Fitting a nanobody to cytidine deaminase

How can one binder cover greasy side chains while satisfying the polar and charged groups right beside them? That is the problem at this site on cytidine deaminase from Alphaproteobacteria, where helices and a strand mix all three. Burying hydrocarbon tends to help binding, whereas burying a polar group is costly unless it finds a partner.

Every structure and outcome here reflects how a computer model sees the interface, and none comes from the laboratory.

Target sequence: MEQNKALLFSNAKSVFSNAYAPYSKFNVSVSLLGKNTSIYTGVNVENSAFPQGMCAEAAAIGKMVTDGCTEIYEILVMADTKKPTTPCGGCRQRLMEFSKPNTPVYLCNLEGFLEETTMGLLLPGAFDLNTI

Starting nanobody: EVQLVESGGGLVQPGGSLTLSCAASGSTSNIFVMAWYRQAPGKKRELVAGIDKDGYKFYMDSVKGRFTISRDNAKNSVYLQMNSLRAEDTAVYYCTADKDIRGEGIFRIYWGQGTLVTVSS

This is the structural model for those sequences.
Amino acid sequence: MEQNKALLFSNAKSVFSNAYAPYSKFNVSVSLLGKNTSIYTGVNVENSAFPQGMCAEAAAIGKMVTDGCTEIYEILVMADTKKPTTPCGGCRQRLMEFSKPNTPVYLCNLEGFLEETTMGLLLPGAFDLNTI
Amino acid sequence: EVQLVESGGGLVQPGGSLTLSCAASGSTSNIFVMAWYRQAPGKKRELVAGIDKDGYKFYMDSVKGRFTISRDNAKNSVYLQMNSLRAEDTAVYYCTADKDIRGEGIFRIYWGQGTLVTVSS
């Protein structure tokens, strides 16, 4: 499925304002293209006890796995910034569990695409249980 | 569950114009993006243009300024006005709809059977 990034962009944009970020005022949305060709969105959900917050990536993965899909083909991350916003290290590990080193990651703001990279470039040397 | 029927393809000379139409039927609630893809012989399928239910439009670079997408939400229909057609625009054009299943932020893509556009003298 080529050129899905425009659909991923539109779907992430459609949920962006639903982010619950009253403490940071920093909204993030994510779109995941699953192997089953469905697209799973998520937004960050902050908490006053900051370690209890949920990143947009985790929210999208939760929906994906609940829907019976465990493989991500493409990832889009949207934040309202001028420079690319990458997933944090914990969120990179969460995404890598269901993806491959060559899985594309599109970094966007509300106006368009800022950068294209891969999971392998974001998390080199990620833990892989299949090698243990 | 969603059926998409394309029309308006045909043979046209270089520099000419065509309008493609696509109507969605069946379970059409929560259709968010309607779009056109194309596939030329021996080439990969590519997104041409799309439009969401709020009127946000996107185009591939090679068609910007020549093609215009529009949508009638009441008719669940999408239209592609193709002007200044070139030989490289020859392809089968597919209509798509992406639908938010149950309004839960899970989107699935439905495809039409395609309509042939041939640009030739």

Residues are numbered sequentially along each chain, without an antibody numbering scheme. All mutations are in the binder, and each is made in and compared with the reference, the best design so far.

Mutant 1. Problem: Binder F107, in CDR3, rests against target N11 and T41 and pairs its backbone with that of target I39. Is binding predicted to be better after F107E, or not? Solution: It is predicted to be worse, so the starting design remains the reference. The mutant cannot be placed reliably on the target. Glutamate probably brings a charge that is costly to bury where the ring sits.

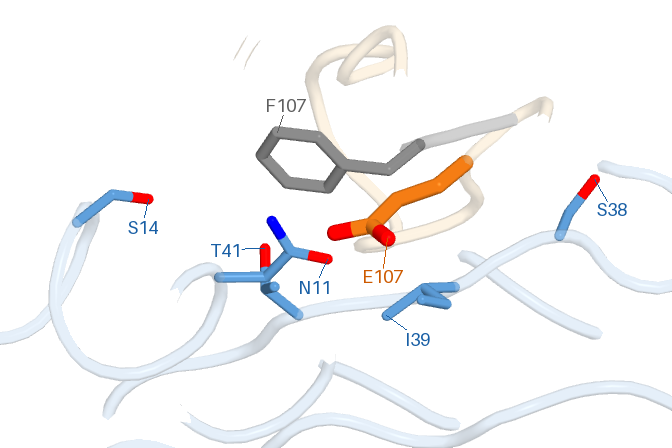
F107E is overlaid on the earlier design's pose near target N11, I39 and T41, with the old side chain gray, the new one orange and target residues blue. Throughout, dashed lines are the polar contacts of just the one model drawn; a bond that most other predictions lack is treated as absent in the text.

Mutant 2. Problem: Binder D100, in CDR3, has no lasting contact with the target. How does D100N affect complex formation? Solution: Complex formation is predicted to be strongly favoured, and this mutant becomes the reference. N100 makes no lasting contact either, although binder D98 now lies against target L7. The contacts hardly explain so large a gain; removing a negative charge near D98 may help the loop settle.

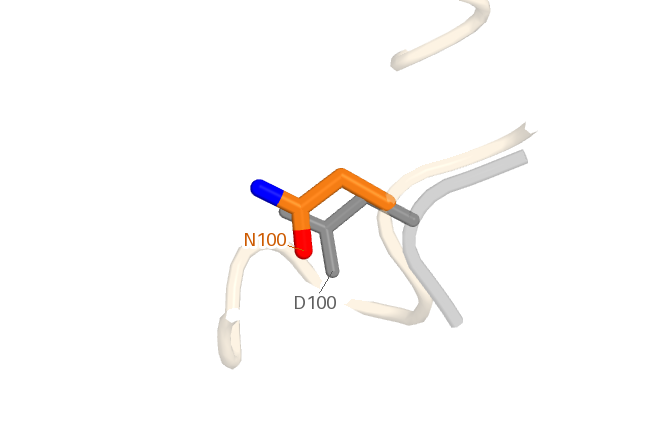
D100N is shown with no target residue close enough to draw.

Mutant 3. Problem: Binder F32, in CDR1, covers S10 and S14 on a target helix. Does F32S give the target a stronger partner? Solution: No, an equivalent one is predicted, and the reference stays. S32 only grazes target N11, and binder I109 loses contact with target L7. The ring apparently adds little on this polar patch.

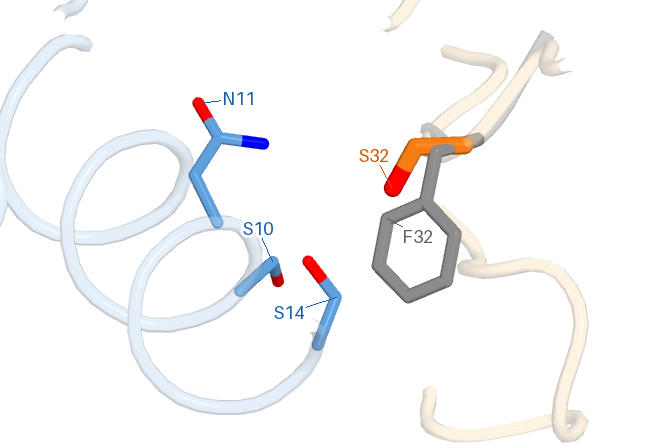
F32S is shown beside target S10, N11 and S14.

Mutant 4. Problem: Binder I109, in CDR3, leans on target L7. What is the net effect of I109F? Solution: A net loss in predicted binding, so isoleucine stays. F109 touches target L7 and I39, while binder F58 gains contact with L7 and binder D98 loses it. The larger ring may disturb the fit around that leucine despite reaching more of the target.

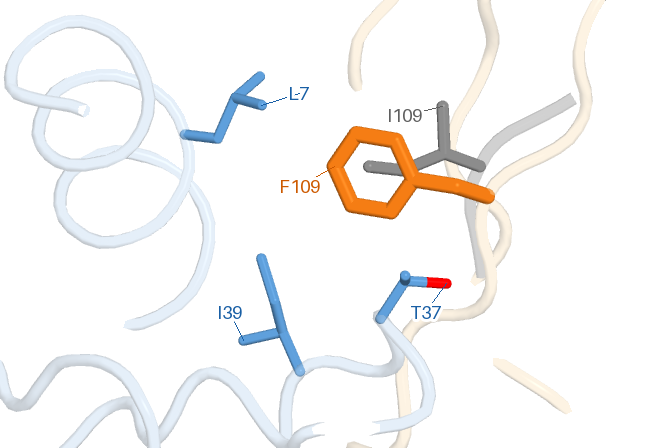
I109F is shown with target L7, T37 and I39.

Mutant 5. Problem: F107Y adds a hydroxyl to the CDR3 ring that lies against target N11 and T41. Does modelled binding drop? Solution: Yes, it drops sharply, and the reference is unchanged. No dependable bound arrangement emerges. The likely inference is that the ring's tip has either no room or no hydrogen-bond partner for a hydroxyl.

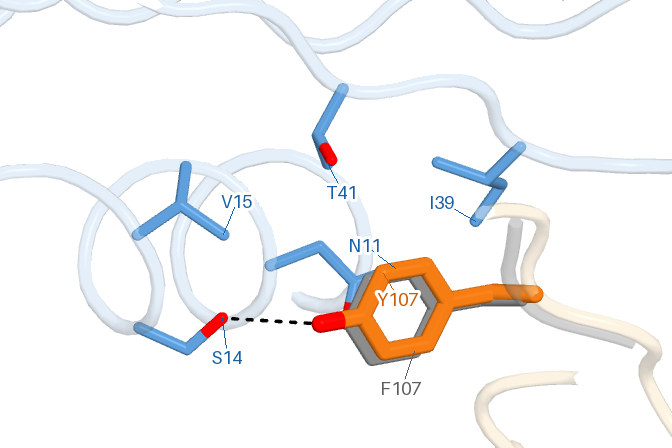
F107Y is shown among target N11, S14, V15, I39 and T41.

Mutant 6. Problem: Binder D52, in CDR2, just brushes target S10. How does D52L compare with the reference? Solution: It is predicted to underperform by a wide margin and is set aside. Its position on the target becomes uncertain. The faint original contact does not explain this, though a greasy leucine may suit these polar surroundings poorly.

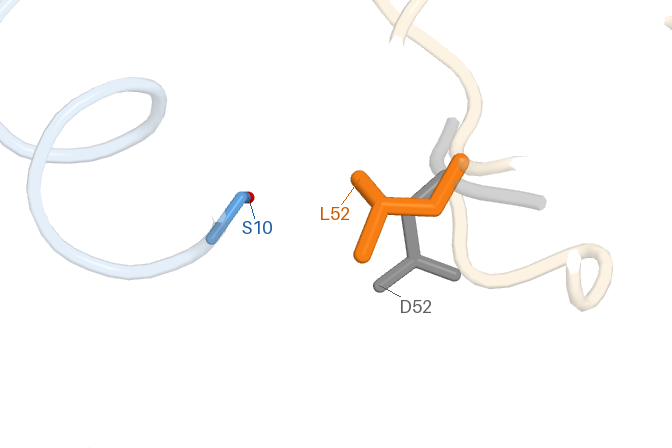
D52L is shown next to target S10.

Mutant 7. Problem: F32N puts a small amide in place of the CDR1 ring covering target S10 and S14. Is predicted binding better, or not? Solution: Far better, and this becomes the reference. N32 hydrogen-bonds to target N11 and the backbone of target S10. Binder D52 and D54 gain salt bridges to target K13, while binder I109 leaves target L7. Since serine brings no gain, removing the ring seems insufficient; asparagine probably has the reach and polar groups to engage the helix.

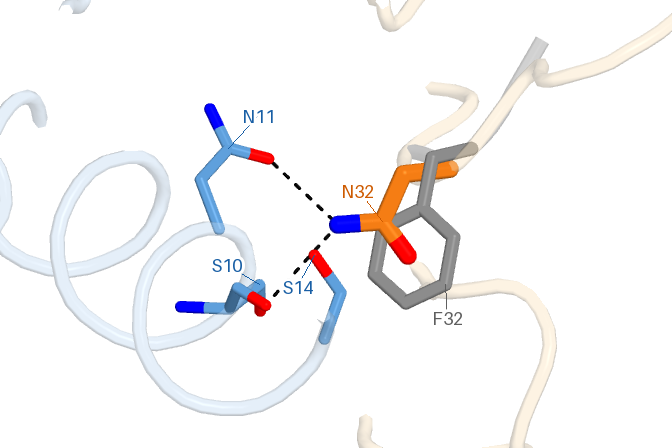
F32N is shown with target S10, N11 and S14.

Mutant 8. Problem: Binder Y56, in CDR2, sits against target F9. What does Y56W do to complex formation? Solution: Complex formation is predicted to be favoured, and the mutation joins D100N and F32N in the reference. W56 spreads across target A6, F9, S10 and K13, and binder N32 adds a hydrogen bond to target S10. The broader indole probably covers this helix face more completely.

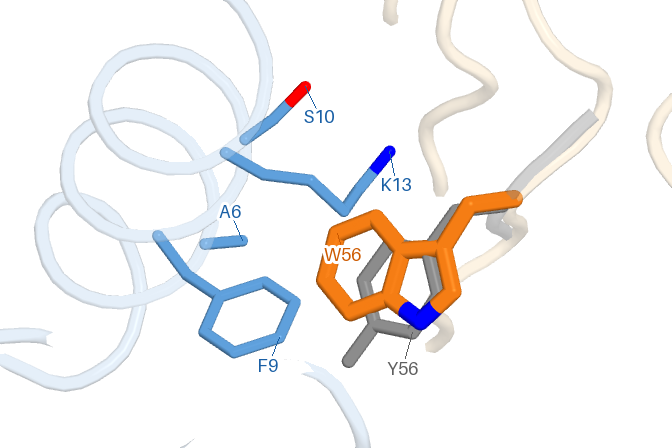
Y56W is shown against target A6, F9, S10 and K13.

Mutant 9. Problem: Binder N32 now hydrogen-bonds to target S10 and N11. With W56 in the binder, does N32F give the target a stronger partner? Solution: No, a much weaker one is predicted, so asparagine stays. The ring again covers target S10 and S14 but cannot supply the amide's hydrogen bonds. Binder D52 loses its salt bridge to target K13, and binder R108 its hydrogen bond to target S38. A new bond from the backbone of binder R45 to target Q3 apparently fails to compensate.

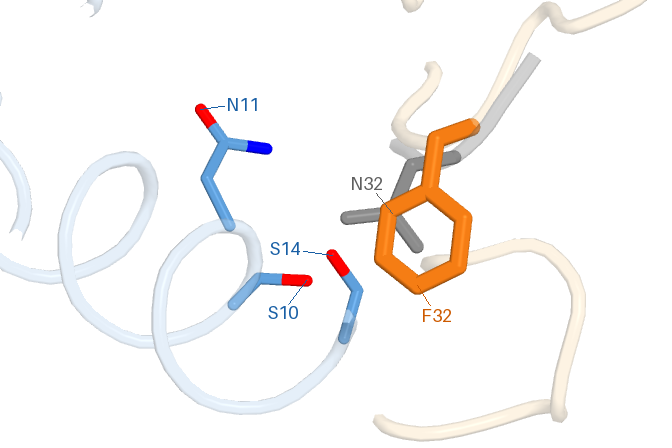
N32F is shown near target S10, N11 and S14.

Mutant 10. Problem: F107L replaces the CDR3 ring against target N11 and T41 with a smaller hydrophobic group. What is the net effect? Solution: A large net loss in computed binding, so the reference stands. L107 keeps the backbone pairing and touches target N11 and I39, but no longer T41. Binder V33 leaves target L7, binder I106 leaves target K63, and binder N32 loses its bond to the target S10 backbone. Hydrophobicity alone seems insufficient here.

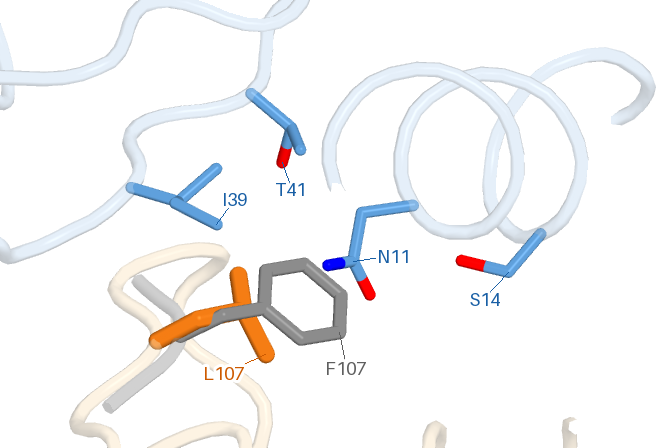
F107L is shown with target N11, S14, I39 and T41.

Mutant 11. Problem: Binder D98, in CDR3, touches target L7 and hydrogen-bonds to target N11. Does binding drop with D98A? Solution: Yes, it is predicted to drop, and aspartate is retained. A98 has no persistent target contact, although binder framework residue L47 now meets target L7. Alanine is short and nonpolar, so losing both of aspartate's interactions is the likely cost.

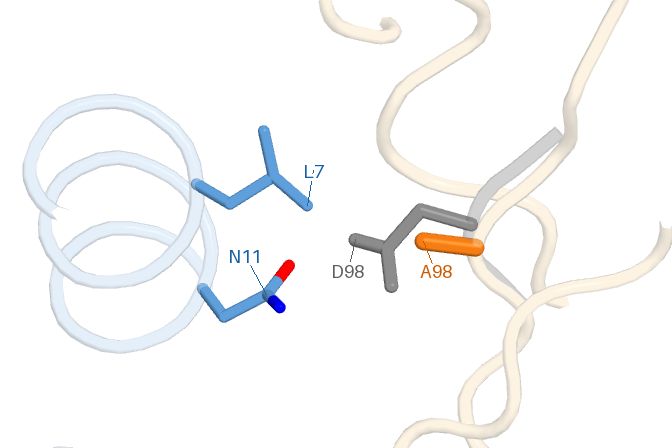
D98A is shown beside target L7 and N11.

Mutant 12. Problem: Binder R108, in CDR3, hydrogen-bonds to target S38 and forms a salt bridge with target D67. How does R108K compare with the reference? Solution: It probably matches the reference in predicted binding and is not carried forward. K108 keeps the positive charge but merely skims target S38. Arginine's particular bonds therefore seem to contribute little overall.

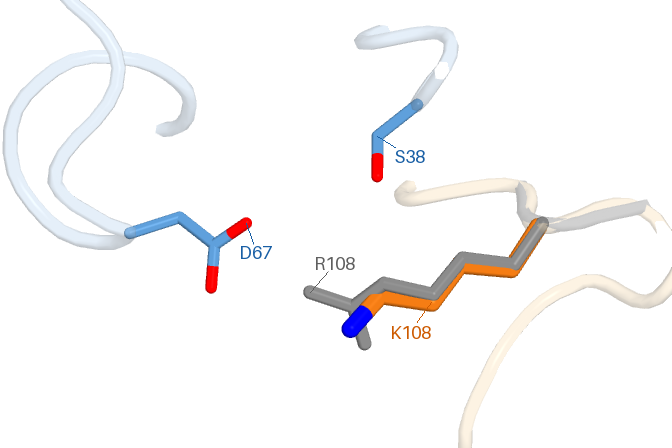
R108K is shown with target S38 and D67.

Mutant 13. Problem: Binder G105, in CDR3, hydrogen-bonds through its backbone to T41 on the target strand. Is binding expected to be better after G105F, or not? Solution: It is expected to be far worse, so glycine stays. F105 preserves those bonds and reaches target V15, while binder L47 meets target L7. However, binder N32 loses its bond to the target S10 backbone, and binder I106 parts from target D67. The added bulk may shift the binder, or the loop may need glycine's flexibility.

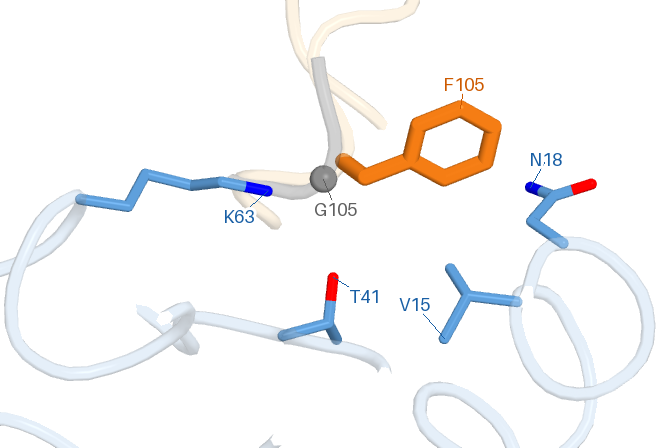
G105F is shown among target V15, N18, T41 and K63.

Mutant 14. Problem: Binder D52 now hydrogen-bonds to target S10 and pairs with the charge of target K13. How does D52H affect complex formation? Solution: Complex formation is predicted to be strongly disfavoured, and the reference holds. H52 makes only glancing contact with target S10 and S14. Binder N32 loses its bond to the target S10 backbone, and binder W56 leaves target A6. Histidine lacks the negative charge and probably crowds its neighbours.

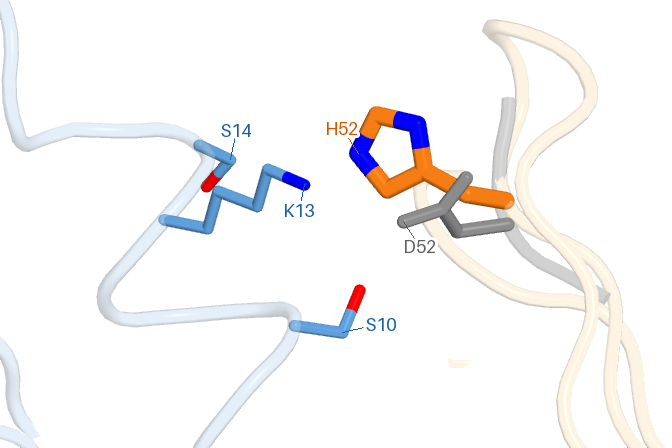
D52H is shown near target S10, K13 and S14.

Mutant 15. Problem: F107V puts a short, branched side chain where the CDR3 ring meets target N11 and T41. Does it give the target a stronger partner? Solution: No, a weaker one is predicted, so phenylalanine remains. V107 keeps the backbone pairing and touches target N11 and I39 but loses T41, and binder I106 leaves target K63. Like leucine, valine probably fills the space less well than the ring. The contacts do not settle why its penalty is milder, though less of the surrounding interface changes.

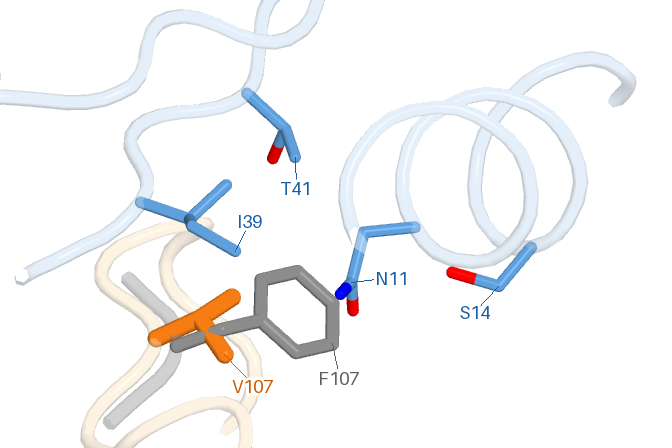
F107V is shown beside target N11, S14, I39 and T41.

Mutant 16. Problem: D52W substitutes an indole for the CDR2 carboxylate that bonds to target S10 and K13. What is the net effect? Solution: A large net loss in predicted binding, leaving the reference unchanged. The model finds no convincing placement for this mutant. As with leucine and histidine, the result suggests that this position needs a compact, negatively charged side chain.

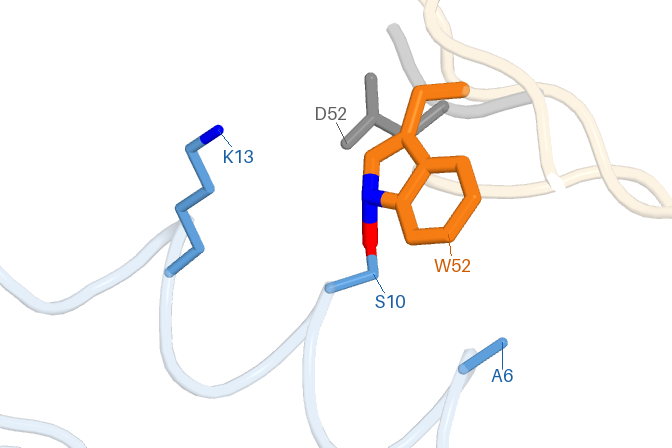
D52W is shown with target A6, S10 and K13.

The best design carries F32N, Y56W and D100N. Its interface is modelled with confidence, and it is predicted to bind far better than the start.

Final sequence: EVQLVESGGGLVQPGGSLTLSCAASGSTSNINVMAWYRQAPGKKRELVAGIDKDGWKFYMDSVKGRFTISRDNAKNSVYLQMNSLRAEDTAVYYCTADKNIRGEGIFRIYWGQGTLVTVSS

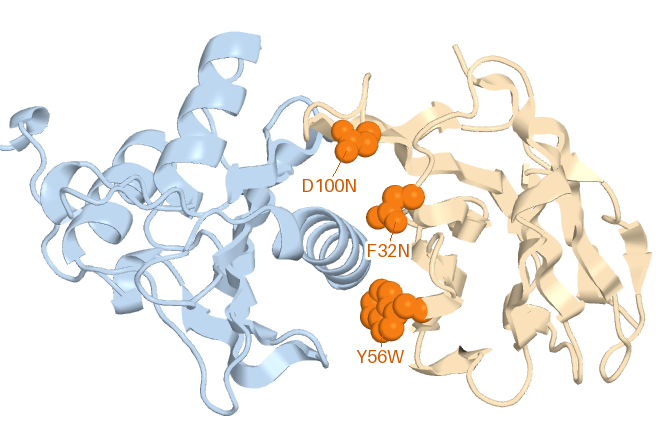
The whole final complex shows the target in pale blue and the binder in pale orange, with side chains that differ from the start as orange spheres.

What does this target want from a binder? Along the target helix from Q3 to S14, the predictions favour compact polar side chains beside broad aromatic cover. Binder N32 bonds to target S10 and N11, binder D52 to target S10 and K13, and binder D98 to target N11, while binder W56 spans the adjoining face. Binder V33, L47 and F58 also touch this helix, but no mutant tests them. Away from direct contact, neutral asparagine is preferred to aspartate at binder position 100.

Along the target strand, the predictions favour a CDR3 that pairs its backbone with target I39 and T41, using glycine at binder position 105 and phenylalanine at 107. Binder position 108 accepts either arginine or lysine. They disfavour a ring at binder positions 32, 105 or 109, larger uncharged residues at 52, trimming 98 to alanine, and charged, hydroxylated or smaller aliphatic replacements at 107.